# Reading an acidic antibody against the G13–S26 face of a bacterial acylphosphatase

Target, acylphosphatase from a Deltaproteobacteria bacterium: MVLRLQIYGRVQGVYYRASTQKYARSLGLVGWVRNRSDGSVELCALDRENPQMDSSKYAQLQDWCHKGPTHANVIRVECNWLEQIEDWSDFLILQTT

Starting antibody Fv, VH and VL: VH: EVKLLESGPGLVAPSESLSITCTISGFSLTNYFVSWIRQPPGKGLEWLGVIDSDGDKAFNSLFKSRLSITRDNSKSQVFLEMDSLQTDDTAMYYCAKDLGTDQLVYWGQGTSVTVSS VL: EIVMTQSPKFMSTSIGDRVNITCKATQNVFNYLTWYQQKPGQSPQALIFLASNRFTGVPARFTGSGSGTDFTLTINNVKSEDLADYFCLQSFSDEPTFGSGTKLEIK

Modelled complex:
Amino acid sequence: MVLRLQIYGRVQGVYYRASTQKYARSLGLVGWVRNRSDGSVELCALDRENPQMDSSKYAQLQDWCHKGPTHANVIRVECNWLEQIEDWSDFLILQTT
Amino acid sequence: EVKLLESGPGLVAPSESLSITCTISGFSLTNYFVSWIRQPPGKGLEWLGVIDSDGDKAFNSLFKSRLSITRDNSKSQVFLEMDSLQTDDTAMYYCAKDLGTDQLVYWGQGTSVTVSS
Amino acid sequence: EIVMTQSPKFMSTSIGDRVNITCKATQNVFNYLTWYQQKPGQSPQALIFLASNRFTGVPARFTGSGSGTDFTLTINNVKSEDLADYFCLQSFSDEPTFGSGTKLEIK
């Protein structure tokens, strides 16, 4: 299972993607984060060691994303679970789409 | 060869503004981050802020209300502006190449700024 | 703010000695710790990134260790050119903070 989050609020231009990358890497998660053209931030994360919805690493990343970096103002976080697992080697910042 | 060079006013009167230019070569601002750091005389280092490869910014909360970081990618320049200077803002000011996780790999030589009436 | 406490503040040592410099963080910074050397009259230069990895061109006598809140820079076989101030930097948070610094003097 892959965790997908979409984060809404004042979340672009506040170092959100770089901060998310640091936190996700610290948990050993792989995947990606990007800006969306609607002003939101989107990410996918995979716990390669325990790819189950009950992984504590997924819960920790979700909790962090509700706060974000110091100058972010997160209003809402949407969570989806994806069954189709891609194998990533790192947690990367992708281009805005 | 990676190089960074700071250029600033040297002497600034209290309550006035500081403007420093960091001119870079050997890397692209669209691929790497640039951070600003200062060092008061005989003291430690203070991280001021960063501009990322997309132009996103983060600031030290103690200075955020007084700082602005901007860039001109076509001139390979990053700009630091600080308002309302006081004597305790006297320091050596550095820009540094950041690998994208605040790993400050290459530093400029610094520019000295003295705030004095 | 994550405070980085370095010790010792000052150290006097002899050529050939082994030196340990420590940084302690007030919060877990995982392995997001970088060590810098600042020789007199110069800007800082990077030694160790991600707690334990040497930057290219850094002599093998410099080693970094630790994770979480406790970190150590070790200098084996100290040379006269190692006369410098040494700083750690935590970069886990979006407001990176430097340690207070360690001045290394050679007897």

The part of the target in play is a loop, G13 to Y15, that runs into a helix carrying Y16 to S26. A second loop, P69 to H71, sits at the edge. The helix has basic side chains, including R17 and K22, and Y15 offers a broad aromatic surface.

In the starting design, VH covers Y15 with F33, V50, D52 and A58. Its acids D54 and D56 pair with target R17, and D102 pairs with K22. VL reaches the far end of the helix through F30, Y32 and F92, while D94 holds the P69–T70 loop. Residues are numbered sequentially along each chain.

Nothing described here has been made or tested in a laboratory: structures and binding outcomes alike are computed. Each candidate is compared with the reference, meaning the best-ranked design up to that point, which at first is the starting antibody.

## VH F33L + D102N, VL F30H + E95R

With VH F33L and D102N joined to VL F30H and E95R, this candidate ranks far worse than the reference, which stays in place. The model no longer settles on a reliable binding pose, so there are no new contacts to compare. In the reference, VH F33 lies against target Y15 and A18, D102 pairs with K22, and VL F30 touches S26. One likely factor is D102N, which removes a negative charge facing a lysine, but the four replacements cannot be separated.

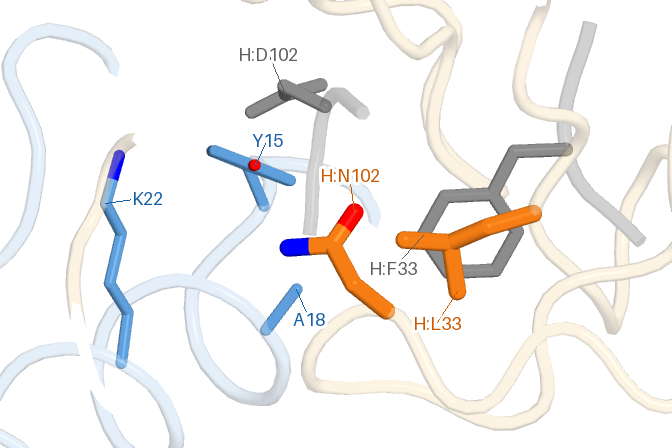
Close-up of VH F33L and D102N near target Y15, A18 and K22, with old side chains in gray, new ones in orange and the target in blue. In every panel, a dashed line is a polar contact in that particular model; the discussion ignores those that don't recur across predictions.

## VH V50Y + K57R + F59Y, VL D94E

VH V50Y, K57R and F59Y, combined with VL D94E, are together predicted to be strongly deleterious. The reference is kept. VH V50 is a small side chain resting on target Y15, whereas K57 and F59 make only marginal contact. VL D94 hydrogen-bonds to T70 and touches P69. No dependable pose survives, and a plausible reason is that tyrosine at VH 50 is too bulky for the space beside Y15.

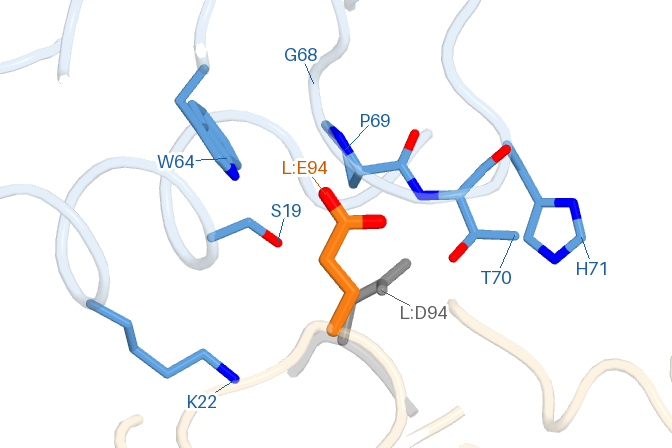
Close-up of VL D94E, laid onto the earlier design's pose, with target P69, T70 and H71 among the residues drawn.

## VH V50L + VL S93Q

This pair, VH V50L and VL S93Q, also ranks far worse, and the reference does not change. V50L keeps the side chain greasy but makes it larger where it meets target Y15, so crowding is again a reasonable guess. VL S93 uses its backbone, not its side chain, to hydrogen-bond with target K22. Glutamine would not remove that group directly, though it could disturb the loop. The predicted pose is lost, and the data do not say which replacement matters more.

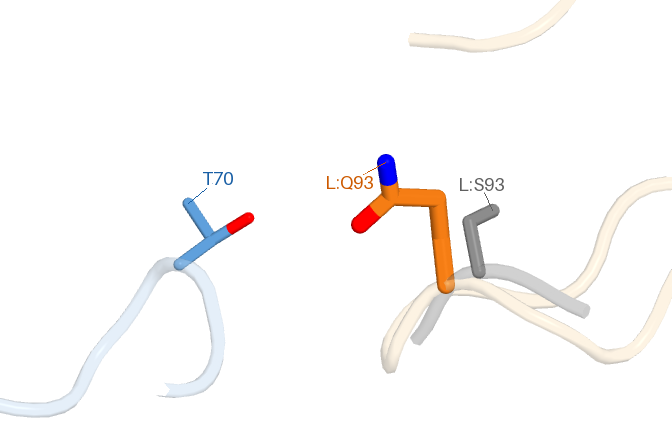
Close-up of VL S93Q beside target T70.

## VH D52S + F59M + D98Y, VL F30L

For VH D52S, F59M and D98Y with VL F30L, predicted binding is essentially unchanged, so the reference stands and these replacements are not carried forward. Serine at VH 52 loses the contact with target Y15, while VL L30 still rests on S26. Elsewhere, VH D56 gains hydrogen bonds to the backbone of V14 and Y15, and T101 gains one to Q21. Against that, D102 loses its salt bridge with K22, and VL S93 its backbone hydrogen bond. The gains and losses may roughly cancel.

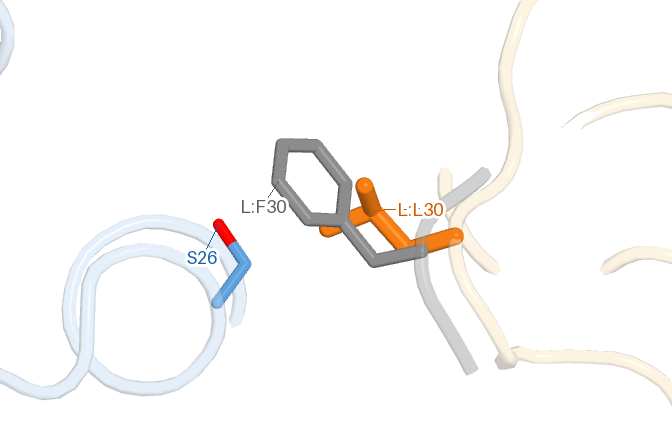
Close-up of VL F30L beside target S26.

## VH D56Q, VL Y32S + S91A + S93F

Computed binding goes down sharply when VH D56Q is combined with VL Y32S, S91A and S93F. The reference is retained. VH D56 pairs with target R17 and hydrogen-bonds to the backbone of G13. VL Y32 touches K22 and hydrogen-bonds to its backbone, while S91 and S93 reach K22 through their own backbones. The model finds no trustworthy pose for the new version. Glutamine is polar but uncharged, so losing the attraction to R17 is one probable contributor among several.

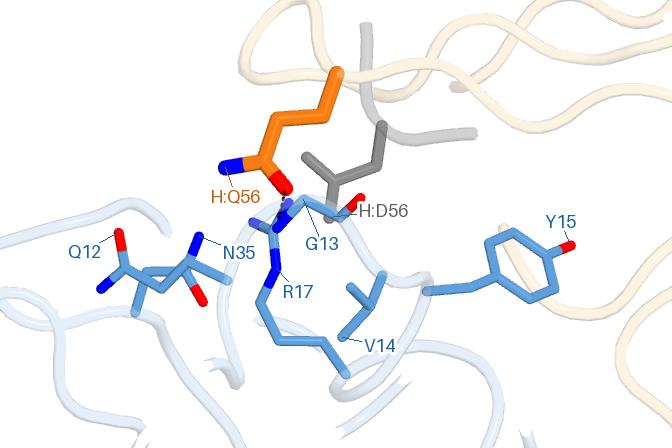
Close-up of VH D56Q with target G13, V14, Y15 and R17 among the residues drawn.

## VH D52N + G100D, VL F30P + Y32M

VH D52N and G100D, made together with VL F30P and Y32M, give a candidate that is predicted to bind far worse. The reference remains. VH G100 sits only at the fringe of the interface, near target Q21, and D52 lies against Y15. VL Y32 does more, with its side chain hydrogen-bonded to the backbone of K22. Methionine cannot replace that bond in the same way, which may help explain the lost pose, but no single replacement can be blamed.

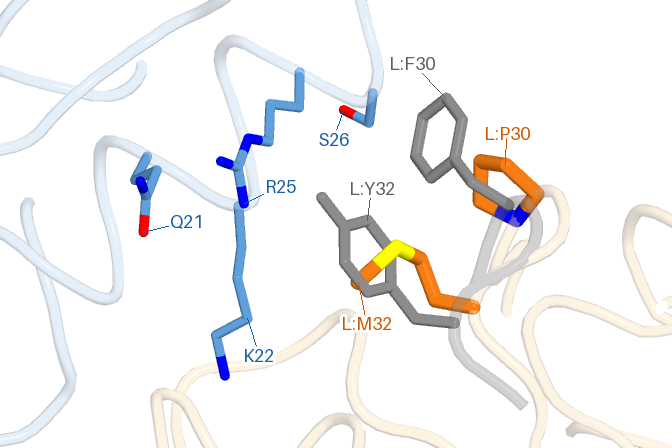
Close-up of VL Y32M and F30P, laid onto the earlier design's pose, near target Q21, K22, R25 and S26.

## VH D52P + D54N, VL F92W + D94F

Here VH D52P and D54N meet VL F92W and D94F, and the result ranks far worse than the reference, which is kept. VH D54 forms a salt bridge with target R17; asparagine is similar in size but has no charge. VL D94 hydrogen-bonds to T70, and phenylalanine cannot. Losing these polar partners is a sensible explanation for the failed pose, although proline at VH 52 and the larger ring at VL 92, next to target Y23, may also contribute.

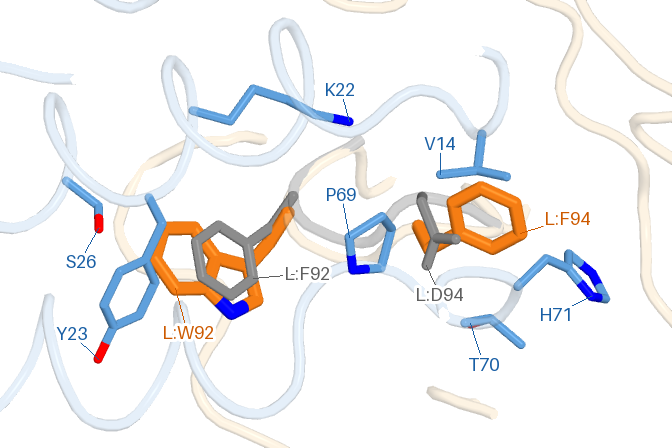
Close-up of VL D94F and F92W, laid onto the earlier design's pose, with target Y23, P69 and T70 among the residues drawn.

## VH D54Q + D56Y + A58F, VL E95L

The set VH D54Q, D56Y and A58F plus VL E95L is predicted to be strongly deleterious, and the reference holds. VH D54 and D56 both pair with target R17, and both replacements are uncharged. A58 is a small residue against Y15, now exchanged for a large ring. VL E95 has only a light contact with T70 and H71. With no credible pose to inspect, the removal of negative charge around R17 is the simplest inference, not a proven cause.

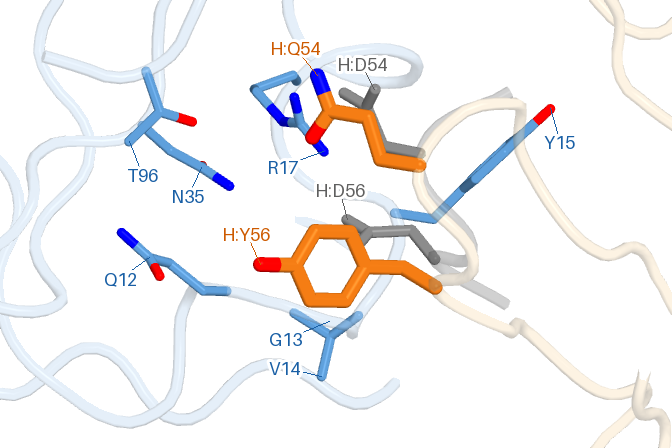
Close-up of VH D56Y and D54Q, laid onto the earlier design's pose, with target G13, Y15 and R17 among the residues drawn.

## VH G100E + VL S52T

With VH G100E and VL S52T, predicted binding is improved. This candidate becomes the new reference, and both replacements are carried forward. Glycine at VH 100 has no side chain to offer and only grazes target Q21; glutamate forms a salt bridge with R25. VL position 52 has no lasting contact with the target before or after. The new charge pairing is therefore the likelier source of the gain, though the two changes were not tested apart.

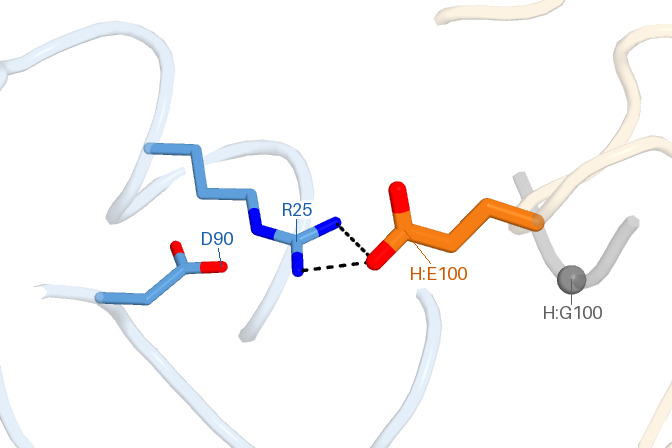
Close-up of VH G100E near target R25 and D90.

## VH E100N + VL Y32T

VH E100N and VL Y32T together rank far worse, so the reference keeps its glutamate and its tyrosine. Asparagine at VH 100 has no charge to pair with target R25. Yet the earlier reference had a glycine there and still gave a sound pose, so that loss alone probably does not explain the collapse. Y32T, which gives up the ring resting on K22, is the stronger suspect.

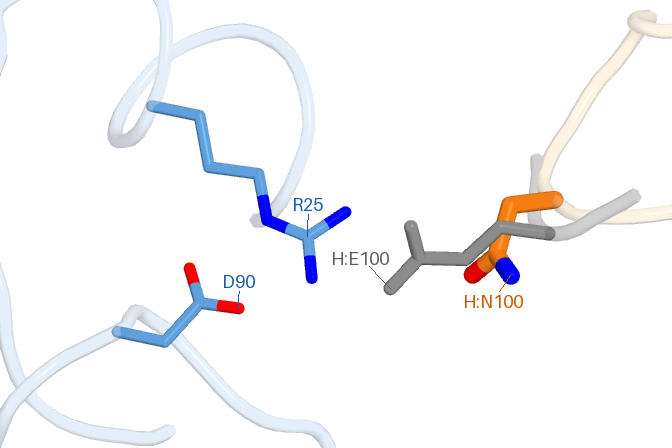
Close-up of VH E100N, laid onto the earlier design's pose, near target R25 and D90.

## VH T101V + VL D94E

The two replacements VH T101V and VL D94E look conservative, but the candidate ranks worse than the reference and is set aside. The pose survives this time. V101 still rests against target K22, and VL E94 still touches P69 and T70 and keeps its hydrogen bonds to T70. The listed contacts do not explain the decline, and nothing here shows which replacement is responsible.

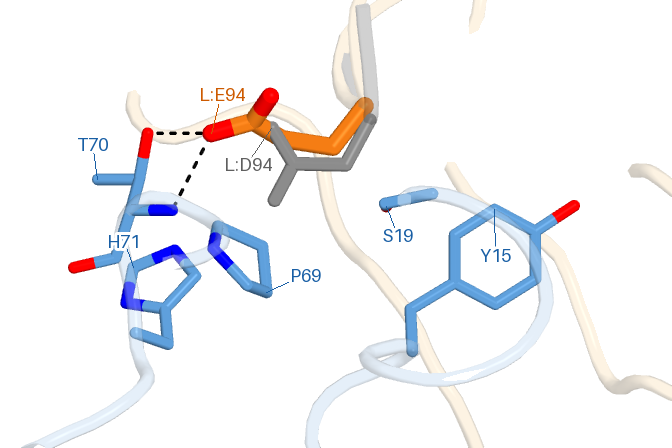
Close-up of VL D94E with target P69, T70 and H71 among the residues drawn.

## VH D54S + VL Y32K

Predicted binding is greatly reduced by VH D54S with VL Y32K, and the reference stays as it was. Serine at VH 54 cannot form the salt bridge that aspartate makes with target R17. Lysine at VL 32 replaces an aromatic ring with a positive charge, next to the equally positive K22. Both changes run against the charge of this surface, a reasonable account of why no firm pose emerges.

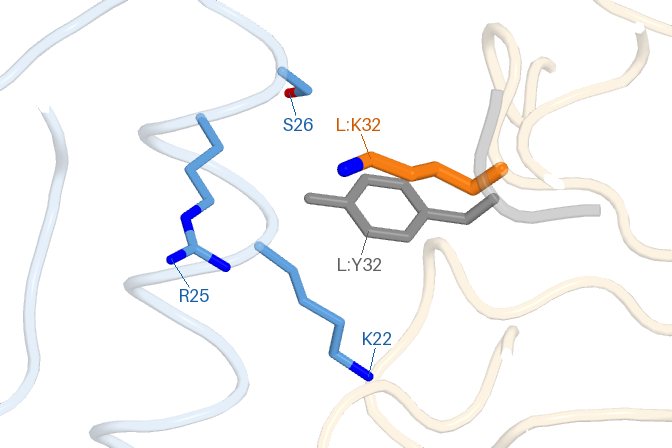
Close-up of VL Y32K, laid onto the earlier design's pose, near target K22, R25 and S26.

## VH K57V + D102L

VH K57V and D102L form a candidate that is predicted to bind far worse, leaving the reference in place. K57 has only slight contact with the G13–Y15 loop. D102 is much more engaged: it hydrogen-bonds to target Y15 and pairs with K22. Leucine is similar in bulk but can do neither, so D102L is the more likely cause of the lost pose.

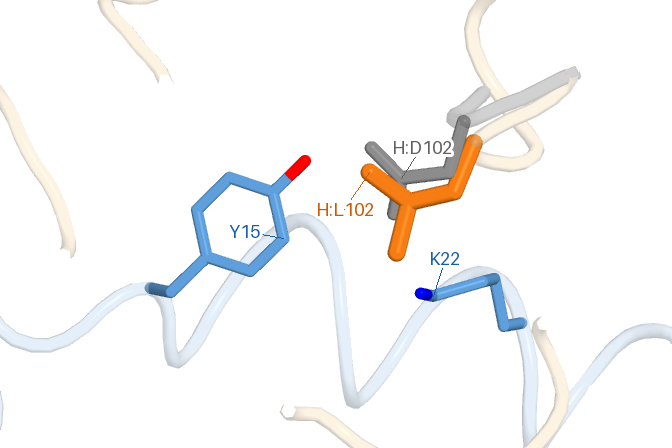
Close-up of VH D102L, laid onto the earlier design's pose, near target Y15 and K22.

## VH D54E, VL F55L + E95Q

VH D54E, taken together with VL F55L and E95Q, ranks better and becomes the new reference, with all three replacements carried forward. Glutamate at VH 54 keeps the salt bridge with target R17. VL 55 does not contact the target, and Q95 keeps the same light touch on T70 and H71. VH T101 also gains a hydrogen bond to Q21. Keeping the negative charge at VH 54 fits the result, but the improvement belongs to the set.

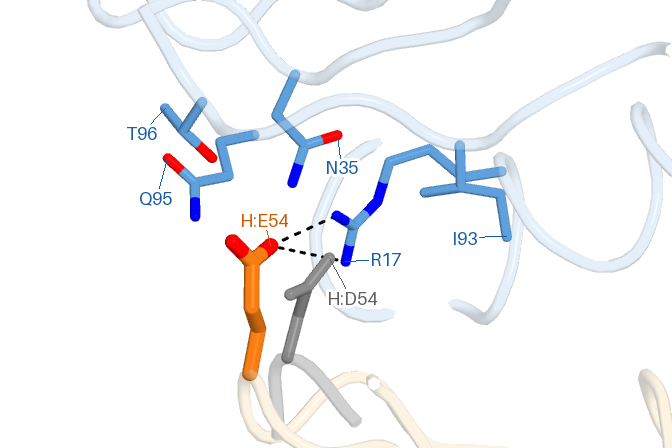
Close-up of VH D54E with target R17, Q95 and T96 among the residues drawn.

## VH N31K + D52E + L104I, VL P96Q

VH N31K, D52E and L104I, with VL P96Q, are jointly predicted to be beneficial. They are carried forward in a new reference. In the previous one, VH D52 pairs with target R17; E52 keeps that pairing and also rests on Y15, as a longer acid plausibly could. The other three positions do not touch the target. VH E100 regains its salt bridge with R25, although it also lies near the negative D90. Hydrogen bonds from VH D56 to G13 and from VL S93 to K22 disappear, so the gain is not without cost.

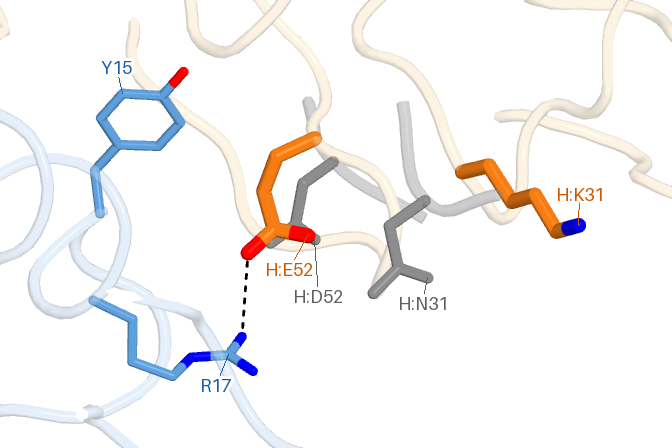
Close-up of VH D52E and N31K near target Y15 and R17.

## VH D102P + VL Y32T

Combining VH D102P with VL Y32T sends computed binding down by a large margin, and the reference is unchanged. D102 bonds with target Y15 and pairs with K22, while VL Y32 covers K22 and hydrogen-bonds to its backbone. Proline and threonine supply neither the charge nor the ring. Losing both holds on K22 probably accounts for the missing pose, but their shares cannot be divided.

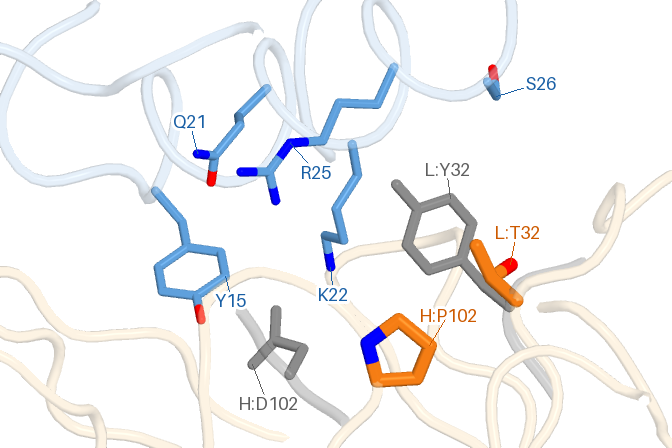
Close-up of VH D102P and VL Y32T, laid onto the earlier design's pose, with target Y15 and K22 among the residues drawn.

## The overall best design

The best-ranked design is the candidate that added VH N31K, D52E and L104I with VL P96Q. It also carries VH D54E and G100E, and VL S52T, F55L and E95Q. It is predicted to bind far better than the starting antibody.

Best design, VH and VL: VH: EVKLLESGPGLVAPSESLSITCTISGFSLTKYFVSWIRQPPGKGLEWLGVIESEGDKAFNSLFKSRLSITRDNSKSQVFLEMDSLQTDDTAMYYCAKDLETDQIVYWGQGTSVTVSS VL: EIVMTQSPKFMSTSIGDRVNITCKATQNVFNYLTWYQQKPGQSPQALIFLATNRLTGVPARFTGSGSGTDFTLTINNVKSEDLADYFCLQSFSDQQTFGSGTKLEIK

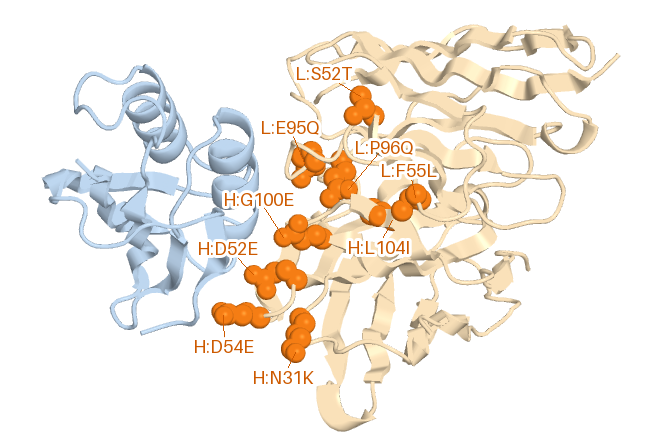
The whole final complex, with the target in pale blue, the binder in pale orange and the side chains that differ from the start as orange spheres.

## What this target wants from a binder

The predictions favor acids facing the basic helix. At VH 52 and 54, glutamate appears in improved designs and pairs with target R17. Uncharged replacements at 54 appear only in candidates that collapse; position 52 is more forgiving, since serine there came with no net change. VH D56 and D102 are best left as aspartate, because every replacement tried at either accompanied a large loss. At VH 100, glutamate pairing with R25 looks useful, but the nearby D90 argues against adding more negative charge there.

Around target Y15, the predictions favor keeping VH F33 and the small V50 and A58. Both larger residues tried at 50 came with collapse, while 33 and 58 were each changed only once, in company.

On VL, Y32 looks hardest to replace: serine, methionine, threonine and lysine all came with lost poses. D94 suits the P69–T70 loop, and even glutamate brought no benefit. F30 tolerates leucine, while Q95 is acceptable at the edge.

What to avoid is neutralizing the acids, placing positive charge against K22, or crowding Y15. Most replacements were tested in groups, so these are leanings, not isolated effects.